# Mutants of a minibinder against type 1 fimbrial protein

The target was type 1 fimbrial protein from Enterobacteriaceae.

Target sequence: MKKLALVIAMSGFFMAGASQAASNDVAATLAITGSVQSADNGCTVELDRSVMHIGDYDMASLPFQGQSSSSTANTNVARFTGENCSSSGVAIKFTGTADDQEGSAFVNTTTGSAAAQGIGISVYNGLSNSVMTPNTSSSVVLNKEFLFKVGMVKLKNTSTAPGQVQSSITVEVERL

Starting binder sequence: DREAERRRLLREIVKIFEKYQEGKPNEKAFKKTLDELRKAGFSDKTLKQITDFYKLLEANNGKVYQLSFDYDLQ

Backbone model:
Amino acid sequence: MKKLALVIAMSGFFMAGASQAASNDVAATLAITGSVQSADNGCTVELDRSVMHIGDYDMASLPFQGQSSSSTANTNVARFTGENCSSSGVAIKFTGTADDQEGSAFVNTTTGSAAAQGIGISVYNGLSNSVMTPNTSSSVVLNKEFLFKVGMVKLKNTSTAPGQVQSSITVEVERL
Amino acid sequence: DREAERRRLLREIVKIFEKYQEGKPNEKAFKKTLDELRKAGFSDKTLKQITDFYKLLEANNGKVYQLSFDYDLQ
């Protein structure tokens, strides 16, 4: 069986002109992109929001990686269309560069002095609130919709510093 | 191959859930397939999510709006 994975990396969007009053805020702009282009016209996926603006949060309000999602996580939906989305089942996986601590979050790709430090991006199953580990966790999708959440997390064994957070996460869809 | 067998079992549990949503529950097939998933080494987290969704289907007469479960093939 052929897996069709379309990887589209969109450049992250920098928040221009927006500022928040609180010190220690962490601002994030997240680009989640990807569609499945099936050579057999089987099943395609689209996100309700292909770019997510997570917002500013006090560093102290962010959970540590590995914990279930919290109120700082933002909801998104992957929607599957096509006649073959229900046959044999489909699964969704989130891929990208995992953190080098425990690997449960995606890295912050912002560089330079503006970058937040010790902060990553976690993806969660929106029904269970469980962490989806980058590159390895998959979810079976049965009703052509996958609810998920995305949020900033503090990385373990690291020092944190406020700043900008950006990440590019690829959505992969595969047949079972 | 271990991955192929685990993927086959995932397809079987998907068919059981789909049949349930069509009004054709089969508890015997579910229990057998769940046992096979366990023996194939799926995590307790995955098995619990699958079991919880089967119970949700039972409680709602097969009418469940969103349904998913997490797994790792490794």

All structures and outcomes described here came from computation, and none was measured experimentally.

## Y65L

The first mutant put leucine in place of Tyr65, a binder loop residue whose backbone hydrogen-bonded to the target's Asn143. The modelled interaction was essentially unchanged, and the starting design was retained. Leu65 made the same bond, as one might expect for a contact that needs no particular side chain.

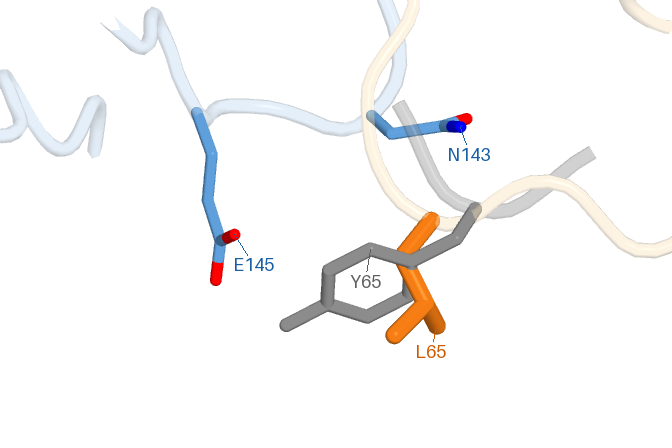
Y65L beside target Asn143 and Glu145, with the old side chain in gray, the new one in orange and target residues in blue. In every panel, a dashed line is a polar contact in that particular model; the description keeps to bonds found in a majority of the models.

## Y71G

Tyr71, in the binder's strand, became glycine. It had nestled against target Ala91, Ser138, Ser139, Val140 and Leu176, while pairing its backbone with that of Ser138. The calculation disfavored this mutant, so tyrosine stayed.

Gly71 held no lasting contact. Binder Leu73 now touched target Ser138, but binder Asp70 and Asp72 let go of target Asn125 and Ser137, respectively. Removing the ring probably emptied a partly hydrophobic niche, and glycine's flexibility may also have loosened the strand.

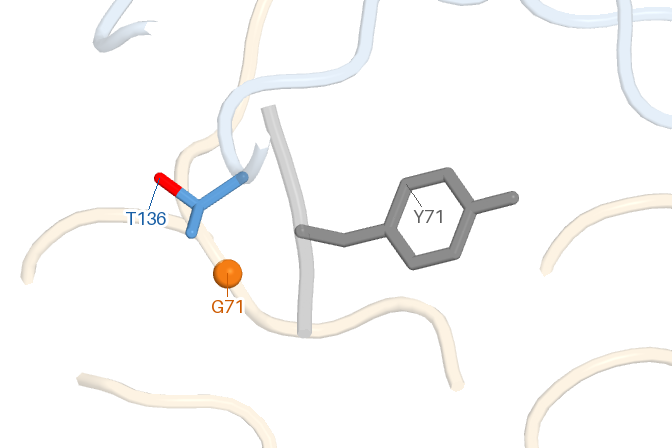
Y71G near target Thr136, with the old binder superimposed on the new pose.

## Y71E

The same tyrosine, lying between target Ala91, Leu176 and the Ser138 to Val140 segment, was next changed to glutamate. The modelled interaction got weaker, and the mutation was dropped.

Glu71 only grazed target Ser138, and binder Asp72 lost its bond to target Ser137. New contacts from binder Gln66 to target Leu147 and from binder Leu73 to target Glu174 did not compensate. A carboxylate is presumably a poor substitute for an aromatic ring among nonpolar side chains.

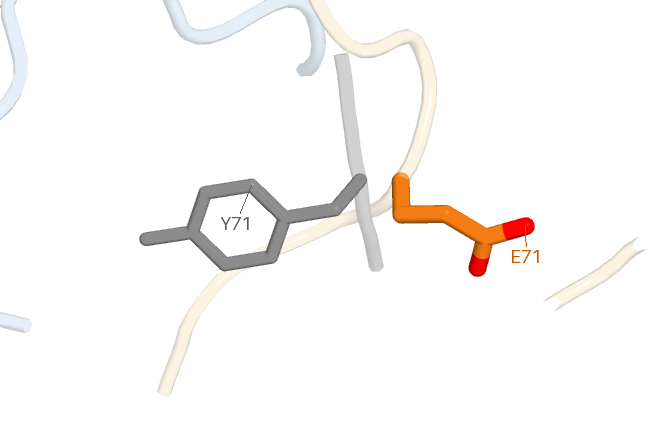
Y71E with the old binder overlaid on the new pose and no target residue near enough to draw.

## D72Y

Binder Asp72, in the loop just past the strand, hydrogen-bonded to the backbone of target Ser137. Replacing it with tyrosine made little difference to the calculation, and the starting design stood. Tyr72 hydrogen-bonded to target Thr133 and Ser137 and leaned against Thr136 and Ser137, but this broader contact brought no predicted advantage.

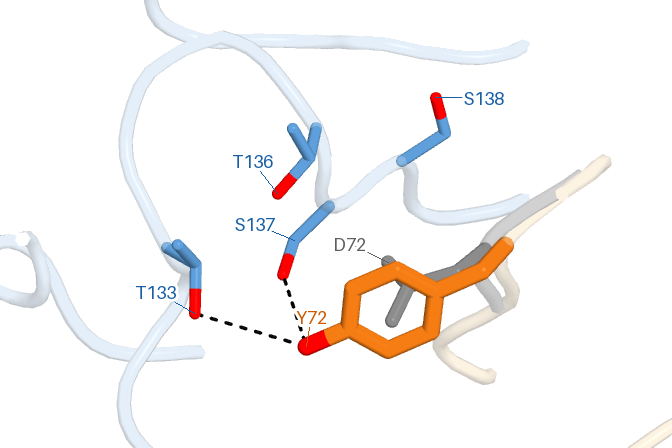
D72Y with target Thr133, Thr136, Ser137 and Ser138.

## D72E

Another mutant exchanged Asp72, with its bond to the target's Ser137 backbone, for glutamate. This was favored by the calculation and became the best design so far.

Glu72 both hydrogen-bonded to Ser137 and rested against it, while Gln49 in the binder's third helix gained a hydrogen bond to target Ser128. The extra methylene may have let the polar group reach this target loop more comfortably.

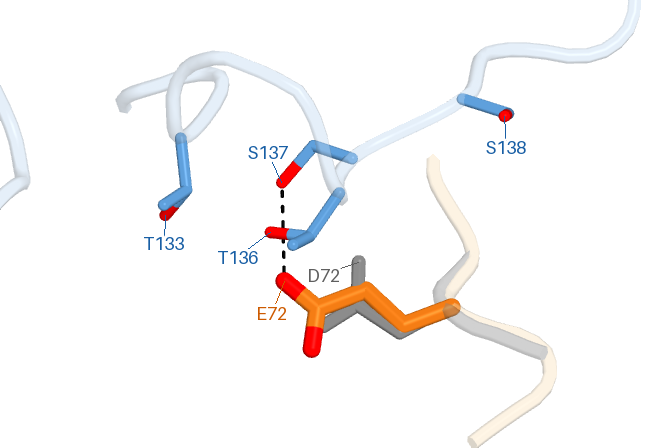
D72E alongside target Thr133, Thr136, Ser137 and Ser138.

## N26D

With D72E in place, Asn26 was changed to aspartate, in a binder loop position that had no persistent target contact. The modelled interaction stayed about level, and the mutation was left behind. Asp26 likewise stayed clear of the target, which probably explains the indifference, although binder Val14 lost touch with target Leu142.

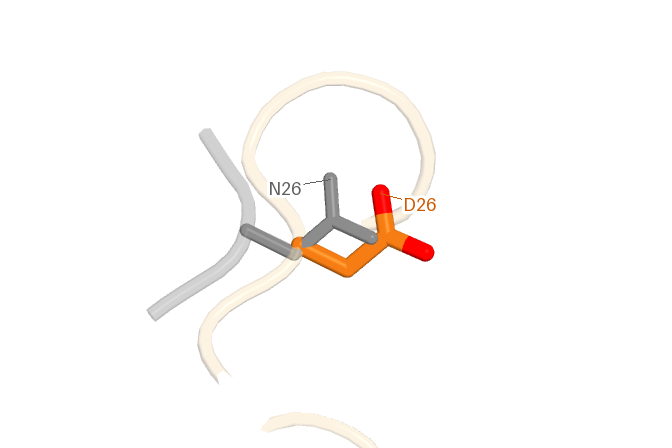
N26D, with no target residue close enough to show.

## R11M

Arg11, on the binder's first helix, lay against target Leu176 and was replaced by methionine. The calculation had no real preference, so arginine remained.

Met11 touched target Ser88, Gly89 and Leu176, while binder Glu72 no longer rested against target Ser137. Arginine may have contributed mainly through its aliphatic stem, which methionine can mimic.

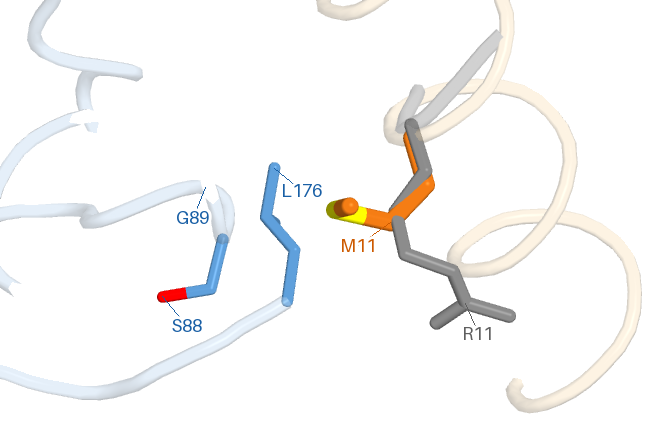
R11M with target Ser88, Gly89 and Leu176.

## E72L

Leucine was substituted for binder Glu72, which had touched and hydrogen-bonded to target Ser137. The result was a weaker modelled interaction, and glutamate was kept. Leu72 lay against target Thr136 and Ser137 but made no hydrogen bond, suggesting that nonpolar contact alone is less suited to this hydroxyl-rich loop.

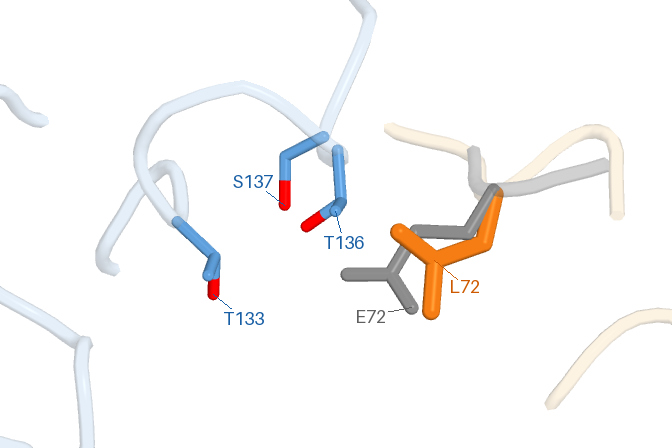
E72L next to target Thr133, Thr136 and Ser137.

## Q66E

Gln66, in the loop leading into the binder's strand, hydrogen-bonded to target Glu145 before being mutated to glutamate. The mutant came out about even in the calculation and was not carried forward.

Glu66 lost that bond and only brushed target Leu127 and Asn143. Two carboxylates would not normally pair, so the neutral outcome suggests that the original bond contributed little.

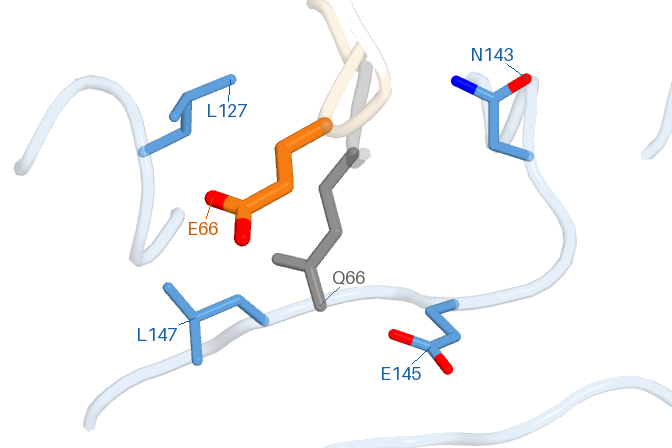
Q66E with target Leu127, Asn143, Glu145 and Leu147.

## R6Q

Arg6, a residue of the binder's first helix with no sustained target contact, became glutamine. The modelled interaction got stronger, and R6Q joined D72E in the best design so far.

Gln6 did not engage the target either, so the contacts do not explain the gain. An indirect effect of removing a positive charge is possible, but speculative.

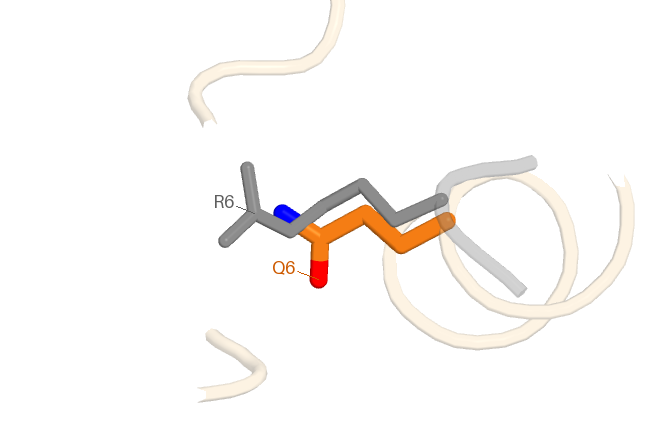
R6Q, with no target residue within drawing range.

## S68I

Ser68, in the binder's strand, hydrogen-bonded to target Asn125 and sat against Phe146. Changing it to isoleucine was strongly disfavored by the calculation, and serine stayed.

Ile68 contacted target Leu127 and Ser128 instead. Binder Gln66 took over contacts with Asn125 and Phe146, and binder Val14 reached target Val140. However, binder Phe17 came off target Leu142, and binder Lys45 and Gln49 lost their hydrogen bonds to target Val131 and Ser128. The branched, nonpolar side chain probably could not fit the serine's place and shifted the binder.

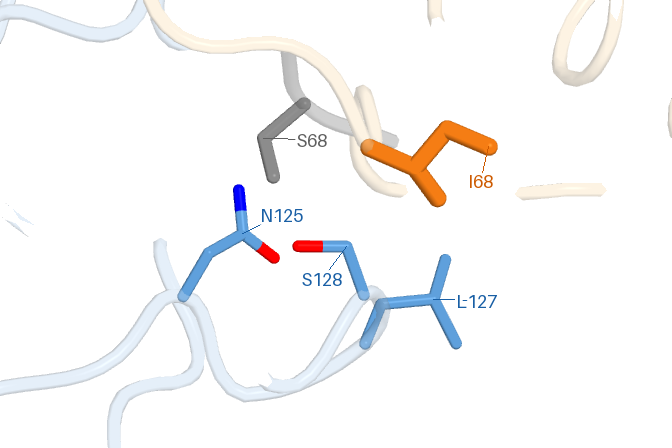
S68I with target Asn125, Leu127 and Ser128, the old binder superimposed on the new pose.

## S68W

Tryptophan was then tried in place of Ser68, the binder's partner for target Asn125 and Phe146. The modelled interaction weakened, and this mutant was set aside.

Trp68 spread across target Asn125, Leu127, Phe146 and Leu147 without reproducing serine's hydrogen bond. The bonds from binder Lys45 and Gln49 again disappeared, as did one from the binder's Val64 backbone to target Asn143. Both substitutions pointed to a site suited to a small hydrogen-bonding residue.

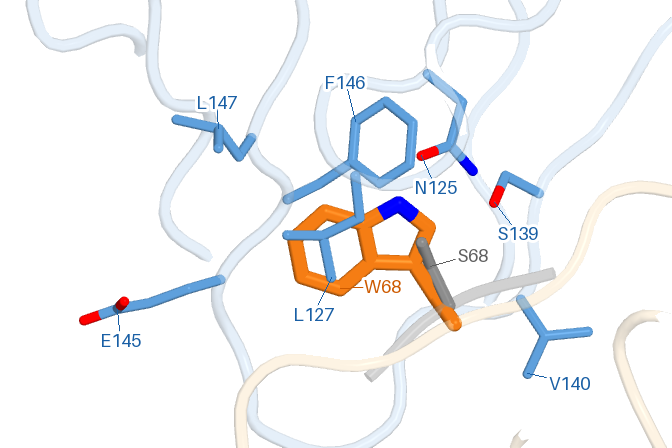
S68W among target residues including Asn125, Leu127, Phe146 and Leu147.

## F53V

Phe53, on the binder's third helix, was changed to valine. It had touched target Leu127 in the starting design but had no stable contact in the best design so far. The modelled interaction became much stronger, and F53V was carried forward with R6Q and D72E.

Val53 itself only skimmed target Leu127 and Leu142. Binder Leu56 now settled against Leu127 as binder Gln66 left it, and binder Arg11 met target Ser88. Binder Val64 and Tyr65 lost their backbone bonds to target Asn143, though Tyr65 now rested against it. The smaller side chain likely allowed the helix to seat better, making the benefit mostly indirect.

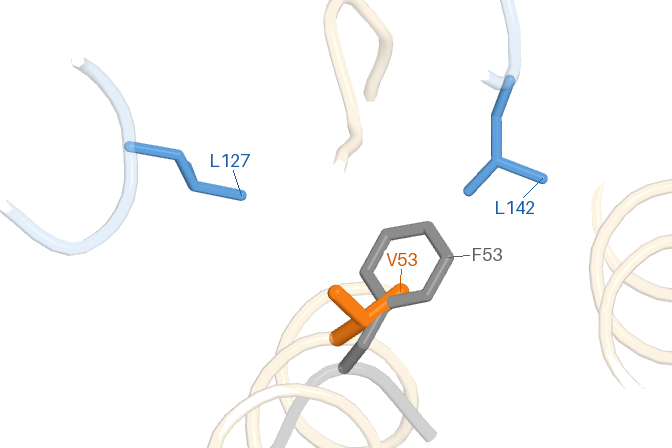
F53V facing target Leu127 and Leu142.

## E72S

Binder Glu72, now touching target Thr136 and Ser137 and hydrogen-bonded to the latter, was shortened to serine. The calculation scarcely distinguished the two, and glutamate was retained. Ser72 hydrogen-bonded to the backbone of Thr136, suggesting that in this background a polar contact sufficed without length or negative charge.

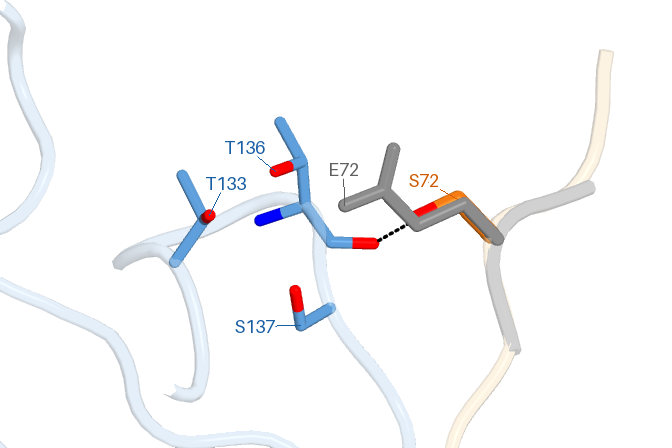
E72S with target Thr133, Thr136 and Ser137.

## V14S

Serine replaced Val14, which projected from the binder's first helix onto target Leu142. No appreciable change appeared in the modelled interaction, and the mutation was not adopted.

Ser14 made only glancing contact with target Val140, Leu142 and Leu176, and binder Arg11 lost touch with target Ser88. Valine was perhaps dispensable because binder Phe17 and Leu67 also covered Leu142.

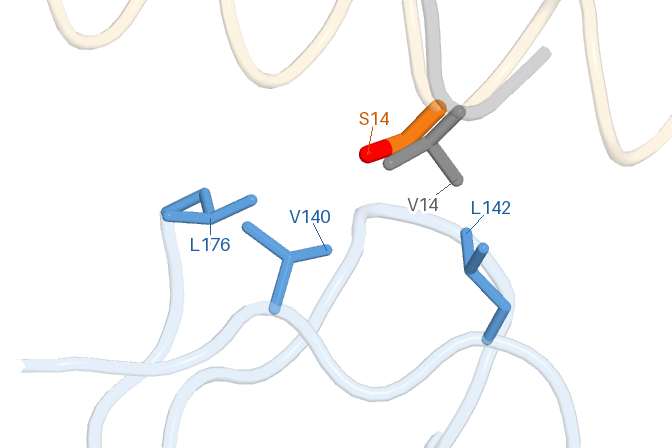
V14S near target Val140, Leu142 and Leu176.

## R6Q/F53V/D72E

The best design overall was R6Q/F53V/D72E. The calculation favored it over the start by a wide margin, and its interface was predicted with confidence.

Final binder sequence: DREAEQRRLLREIVKIFEKYQEGKPNEKAFKKTLDELRKAGFSDKTLKQITDVYKLLEANNGKVYQLSFDYELQ

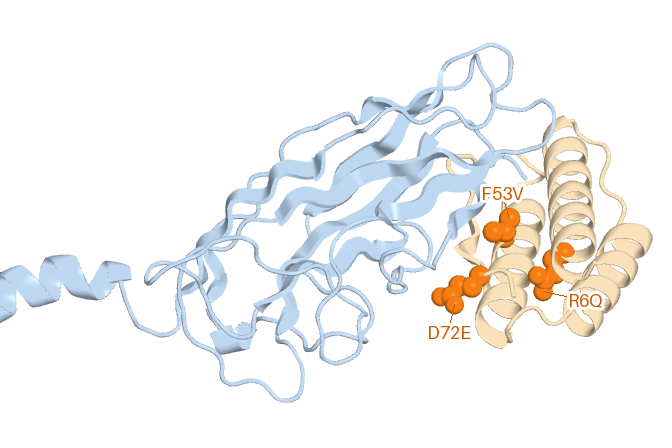
The whole final complex, with the target in pale blue, the binder in pale orange and the R6Q/F53V/D72E side chains as orange spheres.

## What this target wants from a binder

The predictions favored a binder whose Leu67, Phe69 and Tyr71 paired their backbones with target Leu142, Val140 and Ser138. Along that segment, they preferred a small hydrogen-bonding side chain at position 68, facing target Asn125, and a tyrosine ring at 71, against target Ala91, Val140 and Leu176. Binder position 72 appeared to need a hydrogen-bonding group for the target's Thr136 and Ser137 loop. Glutamate served well and serine later matched it, although tyrosine did no better than aspartate.

In the favored model, the binder's first helix covered target Leu142 and Leu176, and its third helix met target Leu127, Ser128, Ser130 and Val131. Compact valine was much preferred to phenylalanine at binder position 53, and glutamine was preferred to arginine at 6 for reasons that remained unclear. Binder positions 11, 14, 26, 65 and 66 each tolerated the one substitution tried. The predictions argued against bulky hydrophobic residues at 68, glycine or glutamate at 71, and leucine at 72.